# Design review of an antibody Fv against SpoVG

Target, the bacterial putative septation protein SpoVG: MEVTEVRVFPVNEEKLKAYVTITFDDCFVVRDLKVINGNNGLFVAMPSKKRKDGTFKDTAHPLNNETRKMIEEKVLAEYEREIQRI

Starting Fv: VH: QVQLVESGGGVVRPGRSLRLSCAASGFTFNPLKMNWVRQAPGKGLEWVAYILFDGNKKYYRDSVKGRFTISRDDSKNTLYLQMNSLRTEDTAVYYCARREAEIPLDEYSSSDSIVWGLGTTVTVSS VL: DIVMTQSPLSLSVTPGEPASISCRSSQSLETKVSKTYLDWYLQKPGHSPQLLIYLLSNRASGVPDRFSGSGSGTEYTLKISRVEAEDVGVYYCMQTFELPLTFGQGTKLEIK

Predicted structure:
């Protein structure tokens, strides 16, 4: 399973840097990932839904750290390229 | 409707300074990023610098680094280029460029258009 | 710095005929997710540049479908299927893959 497309939609905010859509194997789309400026630098948040108790639960997420790192690396690389565009 | 207008160009001797301005009108949002691009007489386009919205993230081509300073004042919807220690090779028409609308929040709303200013001419000669 | 090389530097076309402009980069502009950071601009005589094609093959808003972009590796092509009088000007390719952003030297298109 590979990420075959990353679409980055940067936003003009201090903490939330972008909304992201990823496609796996040209056949499955996950929307509403986010690039977040955290205390230790940029990271990728999975799409999530706010629960009644105010906590967030991911609606899609990787099942292992290897997959999470692979998604994060590809998304952050595309974020940097997208902000370089005119 | 939307418009960018540069000003502050002129004729100066090498070693002098100029400050360029780019005033924006008709836009709904301040953009994530604004650019300066220049074009020497009879030559092609050359990217100079861009500035991101937070003002501390500024990027320059090597030939102007240390001499030029890009800045923005979002309350005035204006982009600036302070050009110090000008050289004859800095002679060009200077354009500002930005997106017509804010970068979309998702793939269903978009602006894929770049708005360029009219240009302001800088001539550096002895 | 990524060097962008265009050919031809000038071309003269009969109205209604096709035109093709090539651009070569000194390194790949393609990411691991197969996105290619190559744009095309047109500068009409006496005007500021205008975006035609972004990210290899996407037409900018308001650009007619007679303009198309393609390419792979380090070779890119802008095609105009039927040249019209309003297409005259200088065409530039530009890369946004890495800083500094760099343009090709331009291709002047004229009508015979």
């Amino acid at each position: 399973m590979e990420v075959t497309e990353v679409r980055v939609f940067p936003v003009n905010e201090e903490k939330l840097k972008a909304y992201v859509t990823i496609t796996f194997d040209d056949c499955f789309v996950v929307r509403d990932l986010k690039v977040i400026n955290g205390n230790n630098g940029l990271f990728v948040a999975m799409p999530s839904k706010k629960r009644k108790d105010g906590t967030f639960k991911d609606t899609a997420h990787p099942l292992n750290n290897e997959t999470r790192k692979m998604i994060e690396e590809k998304v952050l690389a595309e974020y940097e390229r997208e902000i370089q565009r005119i | 409707q939307v418009q960018l207008v540069e000003s502050g160009g002129g004729v100066v001797r090498p070693g002098r300074s100029l400050r360029l301005s780019c005033a924006a009108s008709g836009f709904t949002f301040n953009p994530l990023k604004m650019n300066w691009v220049r074009q020497a007489p009879g030559k092609g386009l050359e990217w100079v610098a861009y500035i991101l919205f937070d003002g501390n993230k500024k990027y320059y081509r090597d030939s102007v680094k240390g001499r030029f300073t890009i800045s923005r004042d979002d309350s005035k919807n204006t982009l600036y280029l302070q050009m110090n220690s000008l050289r004859t090779e800095d002679t060009a028409v200077y354009y500002c460029a930005r997106r017509e609308a804010e970068i979309p929040l998702d793939e269903y709303s978009s602006s894929d258009s770049i708005v360029w200013g009219l240009g302001t001419t800088v001539t550096v000669s002895s | 710095d990524i060097v962008m090389t265009q050919s031809p530097l000038s071309l003269s076309v009969t109205p209604g005929e096709p035109a093709s402009i090539s651009c070569r980069s000194s390194q790949s502009l393609e990411t691991k997710v197969s996105k290619t950071y190559l744009d095309w601009y047109l500068q009409k005589p006496g005007h500021s540049p205008q975006l035609l094609i972004y990210l290899l093959s996407n037409r900018a808003s308001g650009v007619p479908d007679r303009f198309s972009g393609s390419g792979s590796g380090t070779e890119y092509t802008l095609k105009i299927s039927r040249v019209e009088a309003e297409d005259v000007g200088v065409y530039y390719c530009m890369q946004t893959f890495e800083l500094p952003l760099t343009f090709g030297q331009g291709t002047k298109l004229e009508i015979k």

The site comprised the target's last helix, including K74, E78 and R81 through Q84, the R85 and I86 tail beyond it, and a neighbouring stretch of strand and loop from V3 to E13. In the starting design, both antibody chains surrounded the tail, light CDR-L1 reached across the helix to V3 and V6, and the heavy loops met the region around F9 and P10.

All structures and outcomes here were predicted by computation, and none was checked in an experiment. Antibody residues are marked heavy or light, and unmarked residues belong to the target. Numbering runs sequentially along each chain rather than following an antibody scheme.

## 1. Heavy F53R + heavy P104N + light K32S

Heavy F53 in CDR-H2 rested against N12 and E13, heavy P104 in CDR-H3 grazed F9, and light K32 in CDR-L1 had no stable contact. The variant was predicted to bind more avidly than the starting design and became the current lead.

Heavy R53 hydrogen-bonded to the V11 backbone and light S32 to K74, while heavy N104 found no steady partner. Heavy D54 gained a salt bridge with K17, and heavy E107 lost its own with R7. Replacing a positive side chain near K74 with a small hydrogen-bond acceptor plausibly helped, although the three substitutions were not separated.

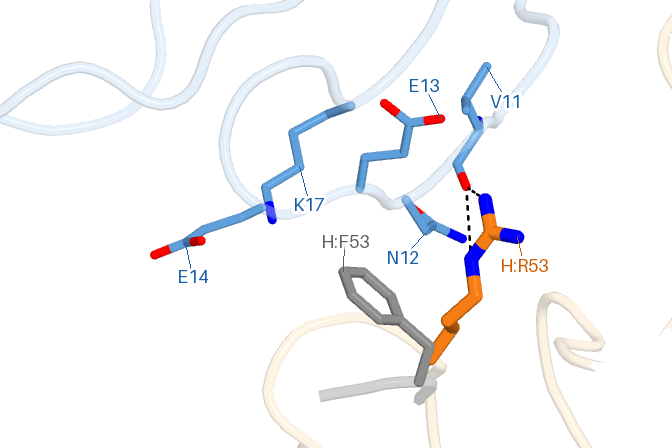
Heavy F53R near V11, N12, E13 and K17, with the old side chain in gray, the new one in orange and target residues in blue. The close-ups each come from a single predicted structure, whose polar contacts are dashed; the description keeps to bonds found in a majority of the models.

## 2. Heavy R53F + heavy I114V

Heavy R53, which bonded to the V11 backbone, returned to phenylalanine, and heavy I114 in CDR-H3, which lay against I86, was shortened. Introducing the pair raised predicted affinity, and both substitutions were carried forward.

Heavy F53 only brushed N12, so the V11 bond appeared dispensable. Heavy V114 still met I86, while heavy R99 left I86's side chain and gained a salt bridge and a backbone hydrogen bond with E82. Heavy S110 also settled against F9. The smaller valine may have let CDR-H3 seat itself better around the helix end.

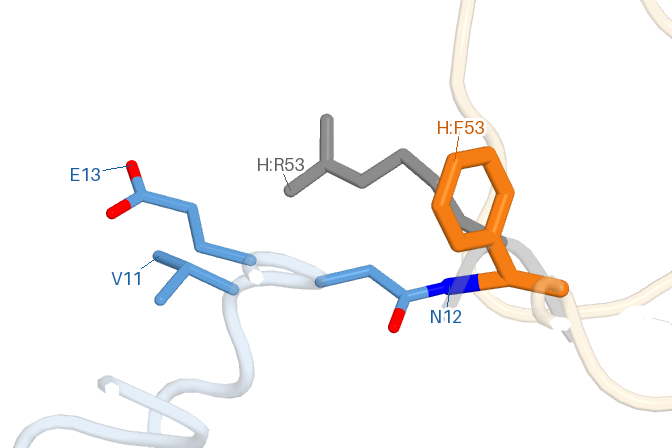
Heavy R53F beside V11, N12 and E13.

## 3. Heavy F53E + heavy D112L

Heavy F53 made glancing contact with N12, and heavy D112 in CDR-H3 formed a salt bridge with R85 while lying near the like-charged E82. Against the target, this form was predicted to perform worse than the current lead and was set aside.

Heavy E53 only skimmed N12 and K17, and heavy L112 scarcely reached R85. Losing the R85 salt bridge was the likeliest cost, apparently outweighing any relief from repulsion with E82. The new glutamate supplied no replacement ion pair.

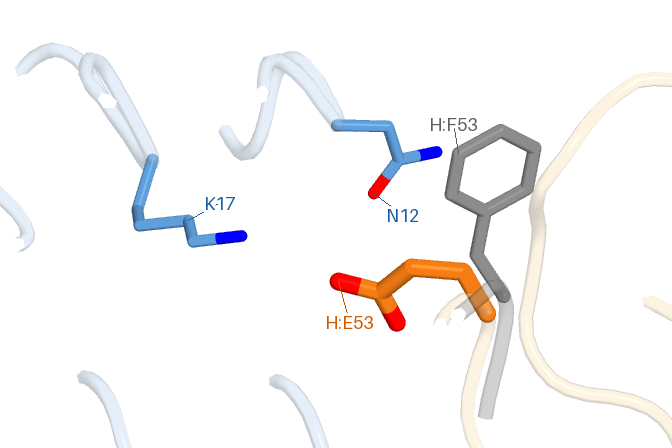
Heavy F53E with N12 and K17.

## 4. Heavy F29S + light L55I

Heavy F29 in CDR-H1 had no lasting target contact, and light L55 in CDR-L2 leaned on R85. With these substitutions, affinity was expected to increase, and the variant became the current lead.

Heavy S29 likewise stayed off the target, and light I55 kept the R85 contact. The gains lay elsewhere: heavy K33 against R85, light V33 against K74, and a hydrogen bond from heavy Y108 to D32. A subtle repositioning of the loops was possible, but contacts at the substituted positions did not explain the improvement.

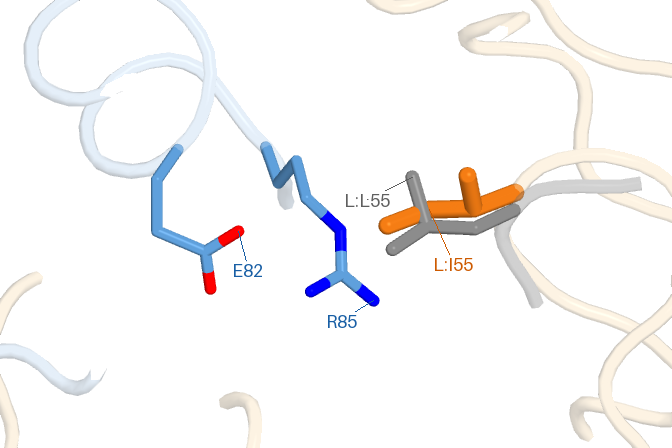
Light L55I next to E82 and R85.

## 5. Heavy N30D + heavy N35F

In CDR-H1, heavy N30 hydrogen-bonded through its backbone to N12, and heavy N35 sat against I86. The variant was predicted to bind far less avidly than the current lead and was dropped.

Heavy D30 retained only a faint contact with N12. Heavy F35 still touched I86, but heavy R99 lost its bond to the E82 backbone and its packing against R85. An aromatic ring may have crowded the pocket around the tail, with the weakened N12 contact perhaps adding to the damage.

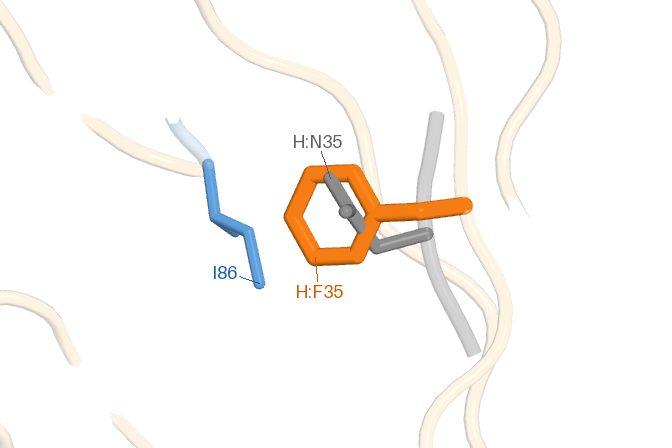
Heavy N35F beside I86.

## 6. Heavy N35V + light T31Y + light S32D

Heavy N35 contacted I86, light T31 packed against E78 and hydrogen-bonded to it, and light S32 bonded to K74. Introducing the three substitutions sharply lowered computed affinity, so none was kept.

Heavy V35 maintained the I86 contact, and light D32 made a salt bridge with K74. Light Y31, however, lay against A77 and R81 instead of E78, and light V33 lost V3 and V6. The bulky tyrosine may have displaced CDR-L1 at a cost that one new ion pair could not cover.

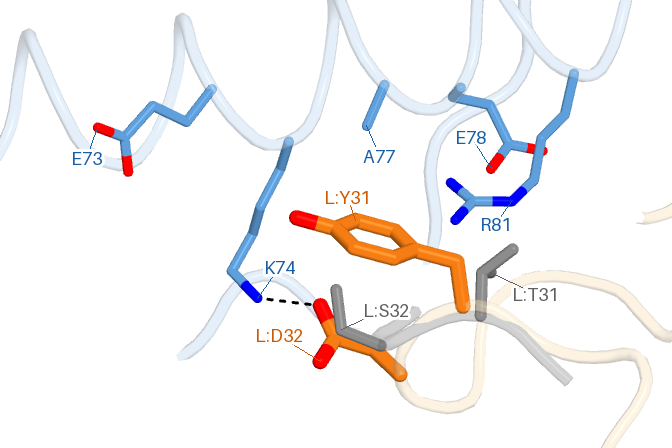
Light T31Y + light S32D along K74, A77, E78 and R81.

## 7. Light T31K + light I55Q + light L99V

Light T31 engaged E78, light I55 rested on R85, and light L99 in CDR-L3 rested on Q84. In the predictions, this form performed much worse than the current lead, which was retained.

Light K31 ended up near the positive R81 rather than pairing with E78. Light Q55 still met R85, light V99 hardly reached Q84, and heavy R99 lost its bond to the I86 backbone. Repulsion probably contributed: E78 and R81 lay about one helical turn apart, so a long cation near one could easily encounter the other.

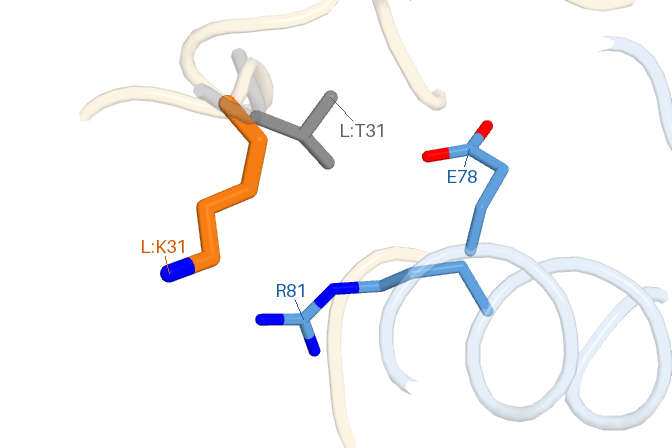
Light T31K with E78 and R81.

## 8. Heavy K33A + light I55L

Heavy K33 in CDR-H1 hydrogen-bonded to the backbones of I83, Q84 and R85 and lay against R85 and I86. Light I55 touched R85. With this pair, affinity was expected to decrease, and the current lead stood.

Heavy A33 merely grazed I83, while light L55 preserved the R85 contact. Lysine can cap the exposed carbonyls at a helix end, which alanine cannot do, and that loss probably mattered. The return to leucine also undid part of trial 4 and may have shared the cost.

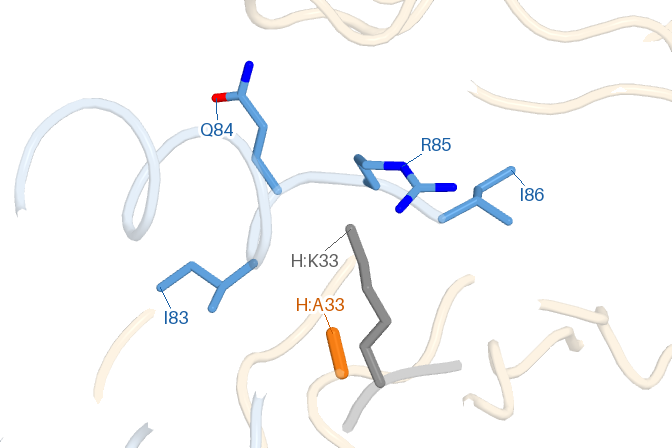
Heavy K33A near I83, Q84, R85 and I86.

## 9. Heavy N35M + heavy Y108H + light I55D

Heavy N35 met I86 and light I55 met R85. Heavy Y108 in CDR-H3 lay across R31 and D32, hydrogen-bonding to D32 and, through its backbone, to R7. The variant was predicted to bind much less avidly than the current lead and was discarded.

Heavy M35 stayed on I86, heavy H108 kept R7 and R31 but traded D32 for T21, and light D55 formed a salt bridge with R85. Heavy R99, meanwhile, lost both its salt bridge and its backbone bond with E82. Disruption around the helix end, perhaps from the longer methionine or the added acid, seemed to outweigh the new polar contacts.

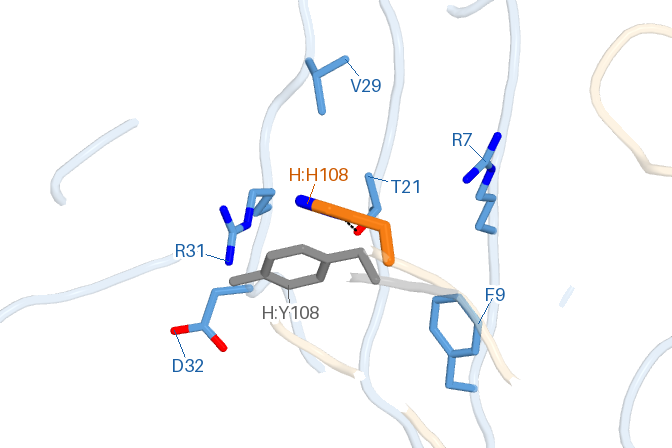
Heavy Y108H among R7, T21, R31 and D32.

## 10. Light S32G + light Y54R

Light S32 hydrogen-bonded to K74, and the framework residue light Y54 brushed R85. Introducing these substitutions lowered modelled affinity, and neither was adopted.

Lacking a hydroxyl, light G32 made only marginal contact with V3 and K74. Light R54 pressed against R85, bringing two positive charges together, and heavy R99 lost its bond to the I86 backbone. Either the missing hydrogen bonds or the repulsion could have accounted for the decline.

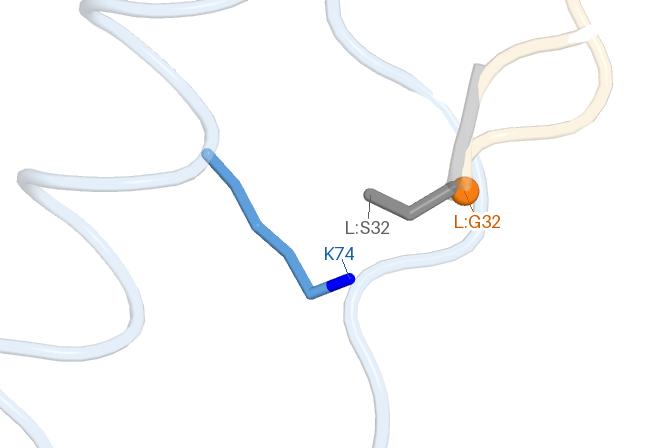
Light S32G beside K74.

## 11. Light T31Y + light Y37E

Both CDR-L1 residues hydrogen-bonded to E78, and light Y37 also lay against R81 and R85. This form was computed to perform far worse than the current lead and went no further.

Light Y31 again moved onto R81, and light E37 formed a salt bridge with the same arginine. Both bonds to E78 disappeared, along with the ring's contact with R85 and the bond from light S32 to K74. This face of the helix seemed to prefer well-placed neutral donors to an extra acid near E78.

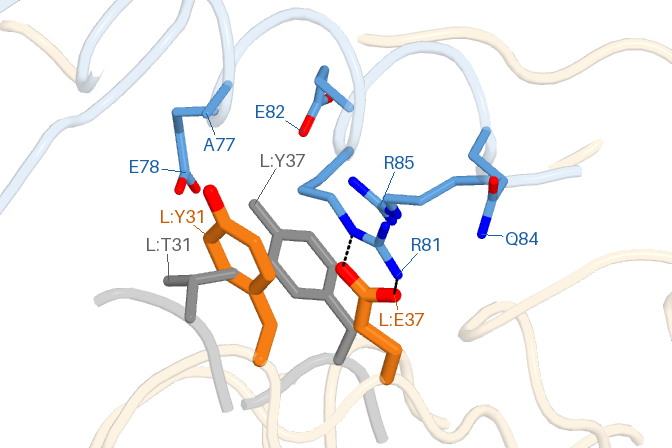
Light T31Y + light Y37E facing E78, R81, E82 and R85.

## 12. Heavy N35G + heavy Y108D

Heavy N35 bordered I86, while heavy Y108 engaged R7, R31 and D32. With both replaced, affinity was expected to fall, leaving the current lead unchanged.

Heavy G35 had no stable target contact. Heavy D108 kept the backbone bond to R7 and gained a hydrogen bond to T21 and a salt bridge with R31, but gave up D32. Heavy K33 also lost its hold on R85. Glycine may have left the tail pocket underfilled, although its effect could not be separated from removal of the tyrosine ring.

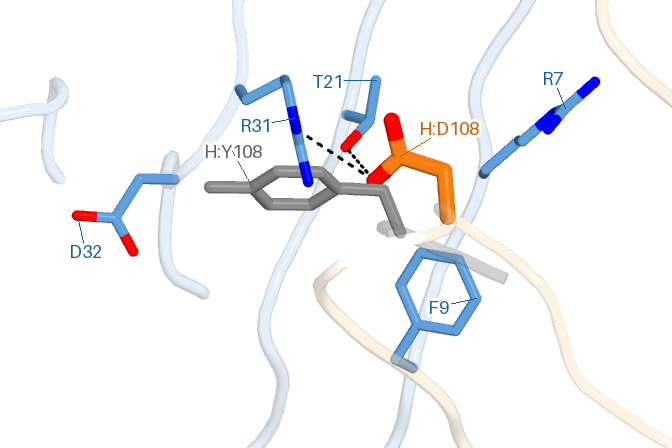
Heavy Y108D with R7, T21, R31 and D32.

## 13. Light V33W + light I55A

Light V33 nestled among V3, V6, K74 and E78, and light I55 contacted R85. The variant was predicted to bind about as well as the current lead and did not replace it.

Light W33 spread across V3, T4, E5, V6 and K74 and made a backbone-to-backbone hydrogen bond with V6. Light A55 lost contact with the target, and the bonds from light T31 to E78 and heavy Y108 to D32 disappeared. Broader strand coverage may have balanced these losses, which suggested that neither bond was indispensable on its own.

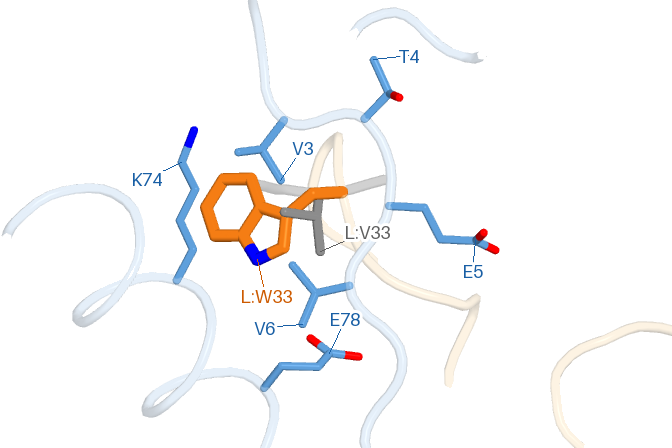
Light V33W among V3, T4, E5, V6, K74 and E78.

## 14. Heavy N35Y + heavy R99E

Heavy N35 touched I86. Heavy R99 bonded to the backbones of E82 and I86, formed a salt bridge with E82, and lay against R85 despite their shared charge. Introducing the pair greatly lowered predicted affinity, and it was not retained.

The variant could not be placed reliably on the target, so its contacts were unknown. Glutamate would be unable to donate arginine's hydrogen bonds and could repel E82, while tyrosine might crowd I86. Both explanations were inferences from the current lead's structure.

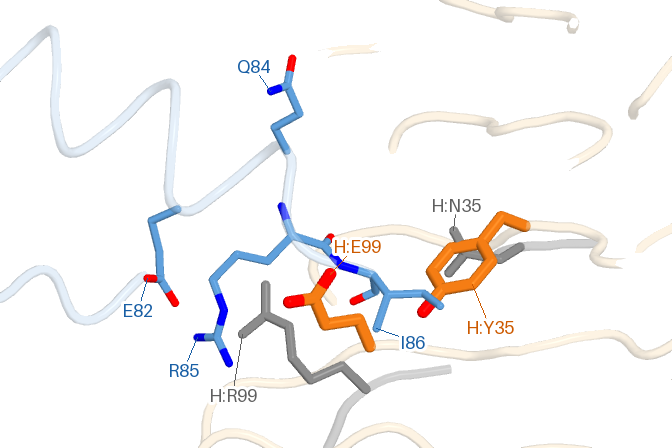
Heavy N35Y + heavy R99E laid onto the earlier design's pose, with E82, Q84, R85 and I86.

## 15. Light I55E + light L99H

Light I55 lay against R85 and light L99 against Q84. This form was predicted to perform worse than the current lead and was set aside.

Light H99 kept the Q84 contact. Light E55 gained a salt bridge with R85 but also approached the negative E82, while heavy Y108 lost D32 and light V33 lost K74. Repulsion may have offset the new ion pair. As in trial 9, an acid here paired with R85 without rescuing the variant.

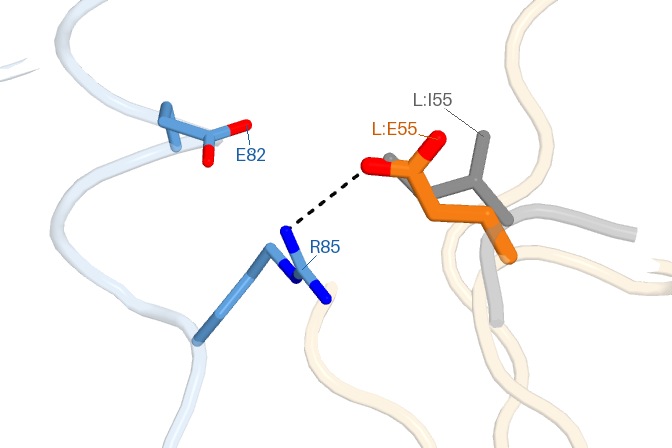
Light I55E near E82 and R85.

## The resulting design

The best design was the one from trial 4, predicted to bind far better than the start. It carried heavy F29S + heavy P104N + heavy I114V + light K32S + light L55I, and its interface was modelled with confidence.

Final Fv: VH: QVQLVESGGGVVRPGRSLRLSCAASGFTSNPLKMNWVRQAPGKGLEWVAYILFDGNKKYYRDSVKGRFTISRDDSKNTLYLQMNSLRTEDTAVYYCARREAEINLDEYSSSDSVVWGLGTTVTVSS VL: DIVMTQSPLSLSVTPGEPASISCRSSQSLETSVSKTYLDWYLQKPGHSPQLLIYILSNRASGVPDRFSGSGSGTEYTLKISRVEAEDVGVYYCMQTFELPLTFGQGTKLEIK

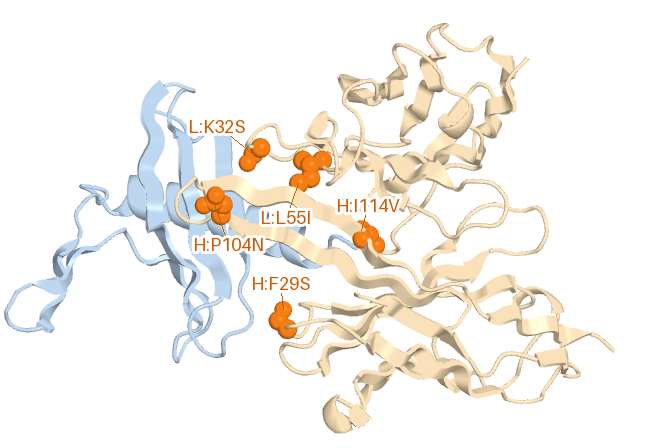
The whole final complex, with the target in pale blue, the binder in pale orange and side chains that differ from the start as orange spheres.

## What SpoVG wants from a binder

Every trial combined substitutions, so preferences at single positions remained inferences. The predictions favored a snug pocket around the helix end and tail: positive donors at heavy K33 and heavy R99 for the target backbone, an acid at heavy D112 for R85, and compact side chains at heavy N35 and heavy V114 beside I86. Light M94, light T96 and light F97 completed that pocket but were never varied. Every variant replacing heavy N35 fared worse, whether the replacement was larger or smaller.

Along the helix, the predictions favored neutral hydroxyls, with light T31 and light Y37 meeting E78 and light S32 meeting K74. Hydrophobic side chains suited light V33, light I55 and light L99, although light V33W + light I55A was tolerated. On the strands, tyrosine at heavy 108 was favored over histidine or aspartate, and heavy D54 paired with K17.

The predictions disfavored bulk at heavy 35 or light 31, charge reversal at heavy 99, and added positive charge beside R81 or R85. New acids at light 32, light 37, light 55 and heavy 108 all formed salt bridges, yet each belonged to a poorer variant. On this surface of mixed charges, the predictions favored preserving fit and existing hydrogen bonds over adding ion pairs at their expense.